User: A tryptophan sits on a helix of my target, the bacterial protein MutT, among acidic residues and glycine-rich loops. I have a 94-residue helical minibinder for that site.

Target: MLDYYPDPSGVTIDDLRVAVSAFVWDDKGRLLLQQRGDNGYWCFPGGGVERGESVTDALCREVWEETGGYTIRPGRLIGVYSDPRNFQLVRYPEGNVVHYVTIVIEAILTGGTPTLCDETRAIDWRLPDELPEPFVPSHRLRLSDALTRRESAFIR

Starting binder: HLTEQERARRRLFARSDALYRLFLAYKKLAREHGGPRGEEYERFLERIRRAMRPALRARAQGDEEEDAEITRQMEEVAERLAELSEELAEALAQ

In silico complex, binder last:
């Protein structure tokens, strides 16, 4: 299993990347979740920003690619999450450690059928206080921030 | 019992499902092949991503007419690519 939370002291960081993550709401106050096929952990959709993409382009693309063709309308910025001490270092199975600057954006669903569109992943809609287990712990901090409904974005 | 608007949305979602399946087929082929062939599949995948970006942006902004037109054009391109690739046709059959 990947070690999402290496202690930054004594860790060599091999790469620095920009990522996006989406908090997609439906009209019943539920959040879009996906289950990883490799480890069974639940998380919010997201992924890396590619060269030539805006943040909103990447957000829309990642949701579409990962969720079976869902489309969204991006909304408010929840925050920017960059601190290596706060779940922004990821160690991969090959041993490399990537430092992510993650931009978390709220969005609403605009299209797509809520069905499985990738045979290795599951999708579900859950109220924020009914998250399934196991859940990626770093994503819980981001959810806690989102639920404060603070007008200014978090800088972490 | 579906309204006309709901039936139109279902037809649009079905087209998006077809495009998504084509995307997954090229993603599978690009993952399975290295060298020049793998690079060719990656270029097709990138073309799909670039073509889809305006449609996803139009959908994000609520521009249903532009979304439908771009999606139609993208589906036509995808069908022609499938005709040109025996490996893609095989992947889509699975």
């Amino acid at each position: 299993m990947l070690d999402y939370y290496p202690d930054p002291s004594g860790v060599t960081i091999d790469d620095l990347r920009v990522a996006v993550s989406a908090f997609v709401w439906d009209d019943k106050g539920r959040l879009l979740l996906q289950q990883r096929g490799d480890n069974g952990y639940w998380c919010f959709p997201g992924g890396g920003v590619e060269r030539g993409e805006s943040v909103t382009d990447a957000l829309c693309r990642e949701v579409w690619e990962e969720t079976g063709g869902y489309t969204i309308r991006p909304g408010r910025l929840i925050g920017v999450y960059s601190d290596p001490r706060n779940f922004q270092l990821v160690r991969y199975p090959e041993g490399n450690v990537v430092h992510y600057v993650t931009i978390v954006i709220e969005a609403i669903l605009t299209g797509g059928t809520p069905t499985l569109c990738d045979e290795t992943r599951a999708i579900d809609w859950r109220l924020p206080d009914e998250l399934p287990e196991p859940f990626v712990p770093s994503h819980r901090l981001r959810l806690s921030d989102a639920l404060t409904r603070r007008e200014s974005a978090f800088i972490r | 019992h579906l309204t006309e608007q709901e039936r139109a949305r279902r037809r649009l979602f079905a087209r998006s499902d077809a495009l998504y399946r084509l995307f997954l087929a090229y993603k599978k082929l690009a993952r399975e092949h290295g060298g020049p062939r793998g690079e060719e599949y990656e270029r097709f995948l990138e073309r799909i991503r670039r073509a889809m970006r305006p449609a996803l942006r139009a959908r994000a902004q609520g521009d249903e007419e532009e979304d439908a037109e771009i999606t139609r054009q993208m589906e036509e391109v995808a069908e022609r690519l499938a005709e040109l690739s025996e490996e893609l046709a095989e992947a889509l059959a699975q």

How does it sit?

Expert: Its first two helices flank that tryptophan, the target's Trp64, and reach the strands carrying Thr71, Arg73 and Thr110. Every structure and every shift in binding here is computed, not measured.

User: The first step combines L19R and R59W. Binder Leu19 grazes target Trp64, and binder Arg59 rests on target Thr71. Is the variant predicted to bind more or less avidly?

Expert: Far less avidly, so the start remains the working design. No reliable pose emerges, leaving no contacts to explain it and no way to separate the changes.

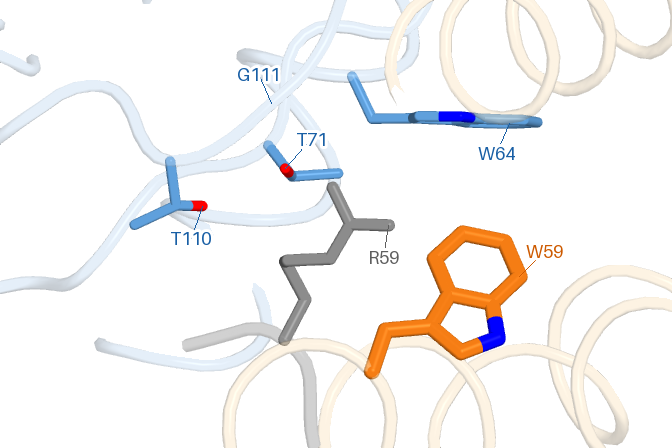
R59W overlaid on the earlier pose near target Trp64, Thr71 and Thr110, with the old side chain gray, the new one orange and target residues blue. Dashes in these pictures mark polar contacts in a single prediction; only those that persist from model to model count as bonds in the text.

User: Binder Gly62, in a loop, brushes target Arg73. What does G62L do to predicted affinity?

Expert: It raises it, and the change is kept. Leu62 lies against target Thr110, while binder Ile48 reaches target Trp64. A side chain where there was none probably adds nonpolar contact.

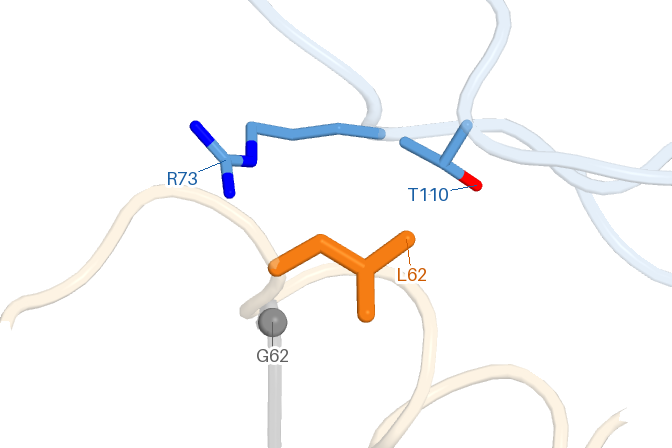
G62L with target Arg73 and Thr110.

User: Binder Arg59, on the second helix, leans on target Thr71. What does R59V do to modelled binding?

Expert: It strengthens it greatly and joins the working design. Val59 only skims target Thr71 and Thr110, but binder Phe13 now reaches Thr71. Binder Leu62 trades its Thr110 contact for a backbone hydrogen bond with target Arg73. Removing a long, charged side chain may let its neighbours settle.

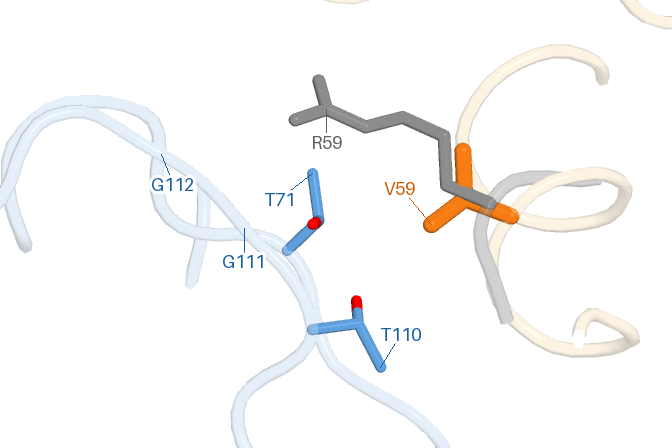
R59V with target Thr71, Thr110 and Gly111.

User: Next come L19M and Y20L. Binder Leu19 grazes target Trp64. Binder Tyr20 covers target Trp64, Glu65, Gly68, Gly69 and Leu116, with hydrogen bonds to the backbone of Glu65 and Gly68. Does the model favour the pair or disfavour it?

Expert: It strongly disfavours it, and both are dropped. Met19 is as marginal as before, while Leu20 keeps only Trp64 and Gly68. The lost hydrogen bonds could matter, but neither change is tested alone.

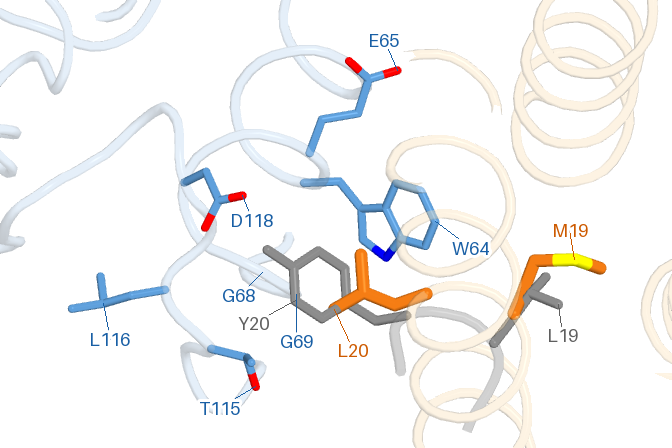
Y20L and L19M with target Trp64, Glu65 and Gly68.

User: Y20G removes that same tyrosine, and F23A trims binder Phe23, which lies across target Trp64 and Glu65. Together, is predicted binding more or less avid?

Expert: Much less avid, so neither stays. Gly20 hardly meets the target, and Ala23 retains only Trp64. Losing both rings probably uncovers too much surface, and glycine may also loosen the helix.

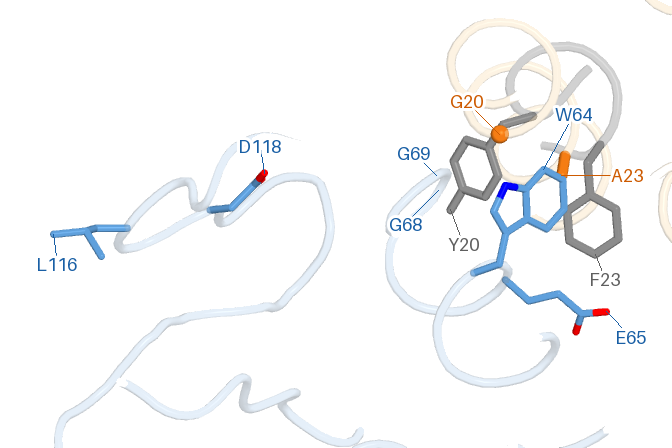
Y20G and F23A with target Trp64, Glu65 and Gly68.

User: Now F23Y with V59L. Binder Phe23 contacts target Trp64 and Glu65, and binder Val59 skims target Thr71 and Thr110. What happens to predicted affinity?

Expert: It rises, and both carry forward. Tyr23 keeps the ring's contacts and adds a hydrogen bond to Glu65. Leu59 rests on Thr71 and makes a backbone hydrogen bond with Thr110. Either could account for the gain.

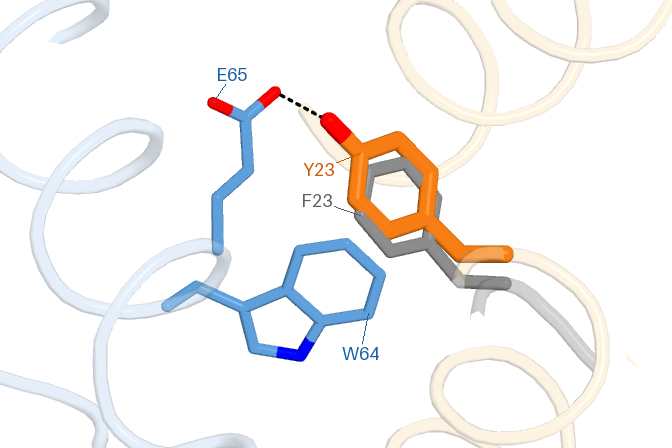
F23Y with target Trp64 and Glu65.

User: Binder Phe13 touches target Thr71 and Gly111. Binder Tyr20 touches target Trp64, Glu65 and Gly68, and hydrogen-bonds to the Glu65 backbone. What do F13Y and Y20V do to modelled binding?

Expert: They strengthen it, and both enter the working design. Tyr13 hydrogen-bonds to Thr71 and the Thr110 backbone, and extends to target Gly112. Val20 keeps Trp64 and Gly68, while binder Lys27 gains salt bridges to target Glu65 and Glu119. The credit cannot be divided, but position 20 evidently can do without tyrosine here.

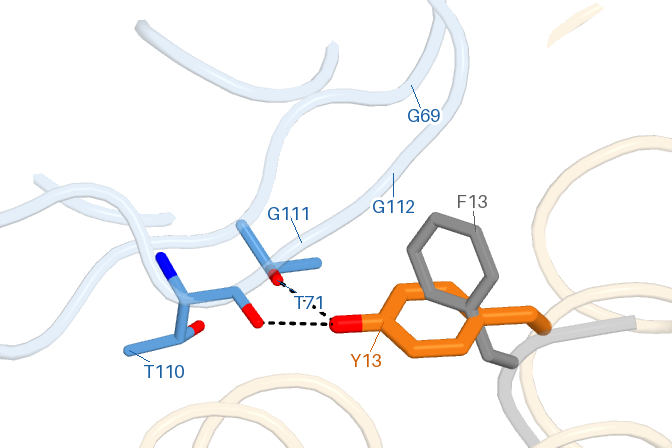
F13Y with target Thr71, Thr110, Gly111 and Gly112.

User: Binder Tyr23 lies against target Trp64 and hydrogen-bonds to Glu65. Does Y23K favour or disfavour predicted binding?

Expert: It disfavours it heavily and is dropped. Lys23 scarcely reaches Glu65, and salt bridges from binder Lys27 to Glu65 and binder Arg31 to target Glu119 disappear. Another positive charge may disturb those neighbouring pairs.

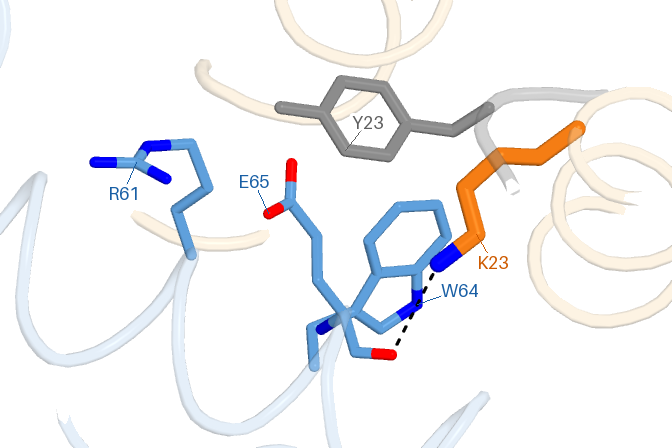
Y23K with target Arg61, Trp64 and Glu65.

User: Binder Leu62 rests on target Thr110. With the reversal L62G, is the design expected to bind more or less avidly?

Expert: About equally, and Leu62 stays. Gly62 just brushes target Arg73. The leucine's earlier benefit seems to fade once other contacts develop.

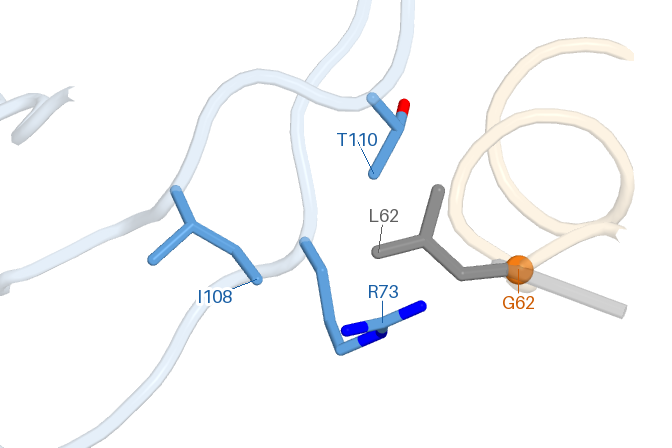
L62G with target Arg73 and Thr110.

User: Binder Ser16, on the first helix, hydrogen-bonds to target Trp64. What does S16V do to predicted affinity?

Expert: It reduces it, so serine stays. Val16 touches Trp64 but has no hydroxyl, and nonpolar contact apparently cannot replace the hydrogen bond.

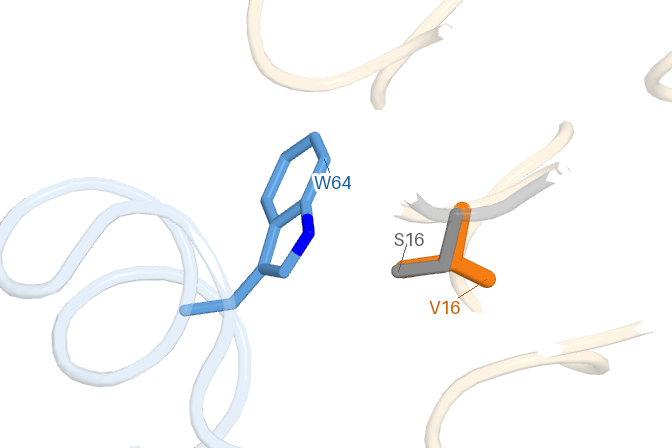
S16V with target Trp64.

User: Binder Tyr23 contacts target Trp64 and Glu65. Binder Leu59 touches target Thr71 and has a backbone hydrogen bond with Thr110. What do Y23P and L59F do to modelled binding?

Expert: They weaken it sharply, and both are discarded. Pro23 makes no lasting contact. Phe59 keeps Thr71 but loses the hydrogen bond, and binder Tyr13 comes off Thr71. Proline may distort the helix, the larger ring may crowd Tyr13, or both.

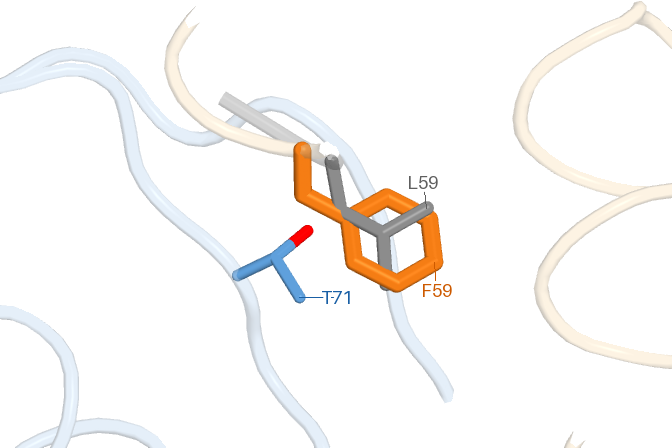
L59F with target Thr71.

User: Y23A on its own removes the binder ring that meets target Trp64 and Glu65. Do the predictions favour or disfavour that?

Expert: Neither, it seems, and Tyr23 stays. Ala23 still touches Trp64, binder Leu19 joins it there, and binder Arg49 pairs with Glu65. Neighbours apparently compensate, which suggests that lysine's problem goes beyond the missing ring.

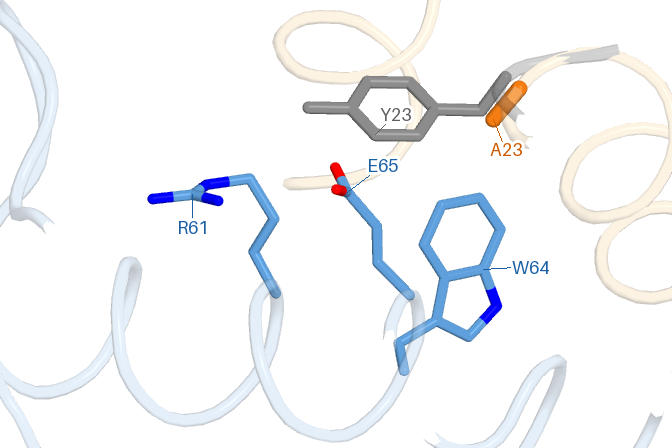
Y23A with target Arg61, Trp64 and Glu65.

User: Take that same Y23A with Y13R. Binder Tyr13 hydrogen-bonds to target Thr71 and the Thr110 backbone, and covers Gly111 and Gly112. Is predicted binding more or less avid than the working design's?

Expert: About equally avid, so neither is adopted. Arg13 keeps the Thr71 hydrogen bond and both glycines, though not the Thr110 bond, and Ala23 again touches Trp64. Since Y23A alone is neutral, a long hydrogen-bond donor seems an adequate substitute at 13.

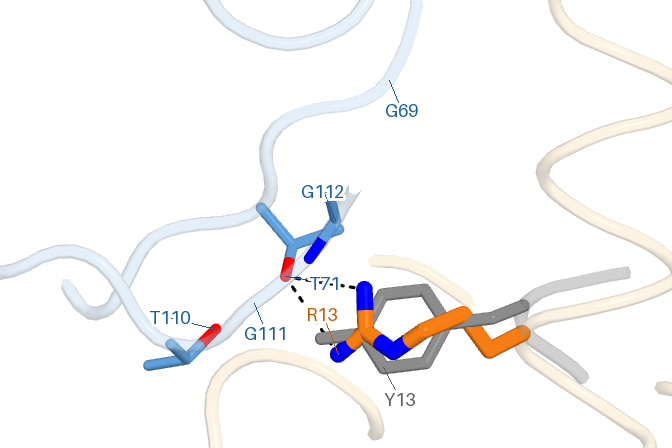
Y13R with target Thr71, Gly111 and Gly112.

User: Binder Leu59 sits on target Thr71, with its backbone hydrogen bond to Thr110. What does L59R do to predicted affinity?

Expert: It lowers it greatly, so leucine stays. Arg59 keeps both contacts, but binder Tyr13 loses Thr71, and binder Arg9 loses its hydrogen bond to the Thr110 backbone. As R59V also suggests, arginine here probably obstructs the first helix.

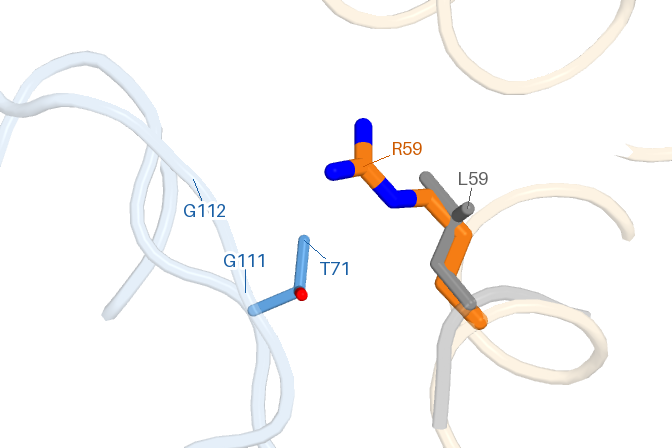
L59R with target Thr71, Gly111 and Gly112.

User: Binder Leu24 touches target Cys117, and binder Ala60 touches target Arg73. What do L24M and A60L do to modelled binding?

Expert: They weaken it considerably, and neither is kept. Met24 adds target Gly68 and Leu60 still meets Arg73, but binder Leu59 loses its hydrogen bond with target Thr110. Extra bulk at 60 could lift the helix end, though the changes are not separated.

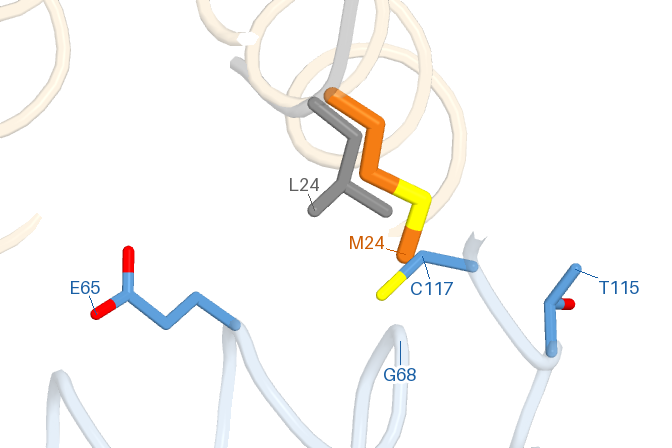
L24M with target Gly68 and Cys117.

User: Back to binder Ser16 and its hydrogen bond to target Trp64. Does the model favour or disfavour S16Y?

Expert: It strongly disfavours it, and serine remains. Tyr16 touches target Trp64, Gly69 and Thr71 and bonds to the Gly69 backbone, yet the Trp64 hydrogen bond is gone, and binder Leu56 leaves target Arg61. Like valine, it probably misfits a spot suited to a small polar group.

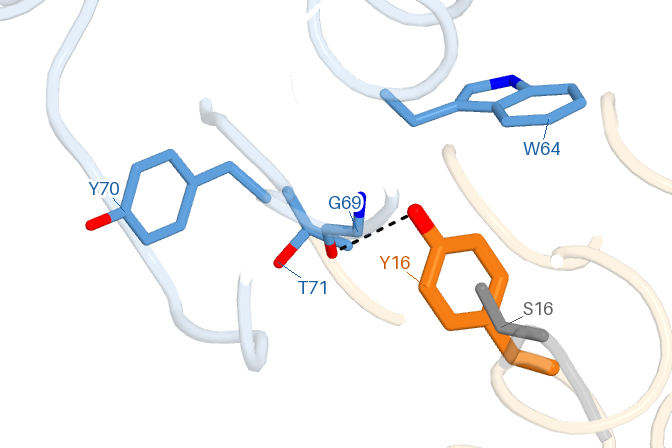
S16Y with target Trp64, Gly69 and Thr71.

User: Binder Arg53, on the second helix, lies along target Glu53 and Asp57. Is R53N predicted to bind more or less avidly?

Expert: Less avidly, so arginine stays. Asn53 reaches only Asp57. A shorter, neutral side chain presumably complements this acidic patch less well.

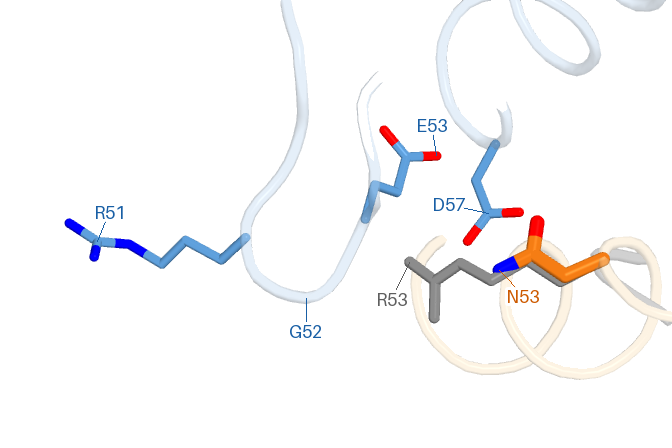
R53N with target Glu53 and Asp57.

User: Which design comes out best, and what does this target want?

Expert: The working design from step seven, which differs from the start by F13Y, Y20V, F23Y, R59L and G62L. It is predicted to bind far better than the start, with a confidently modelled interface.

Final binder: HLTEQERARRRLYARSDALVRLYLAYKKLAREHGGPRGEEYERFLERIRRAMRPALRALAQLDEEEDAEITRQMEEVAERLAELSEELAEALAQ

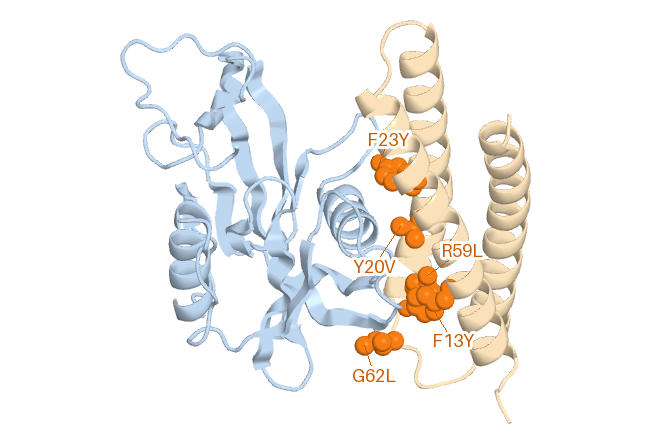
The final complex, with the target pale blue, the binder pale orange and side chains that differ from the start as orange spheres.

The predictions favour surrounding target Trp64 with nonpolar side chains, here binder Val20, Met52 and Leu56, plus a small hydrogen-bonding serine at 16. At target Thr71 and Thr110, they favour a modest aliphatic residue at binder 59, leaving room for tyrosine or perhaps arginine at 13.

The acidic rim is met by positive charges: binder Lys27, Lys28 and Arg31 face target Glu65, Asp118 and Glu119, while binder Arg49, Arg53 and Arg57 face target Glu50, Glu53 and Asp57. Of these, only Arg53 is tested directly. Binder Tyr23 and Leu62 are more dispensable, tolerating alanine and glycine respectively.

The predictions argue against arginine at 59, lysine at 23, valine or tyrosine at 16, and asparagine at 53. Proline at 23, aromatics at 59, glycine or leucine at 20, bulk at 60, and the changes at 19 and 24 are suspect, but each fares poorly only alongside another change.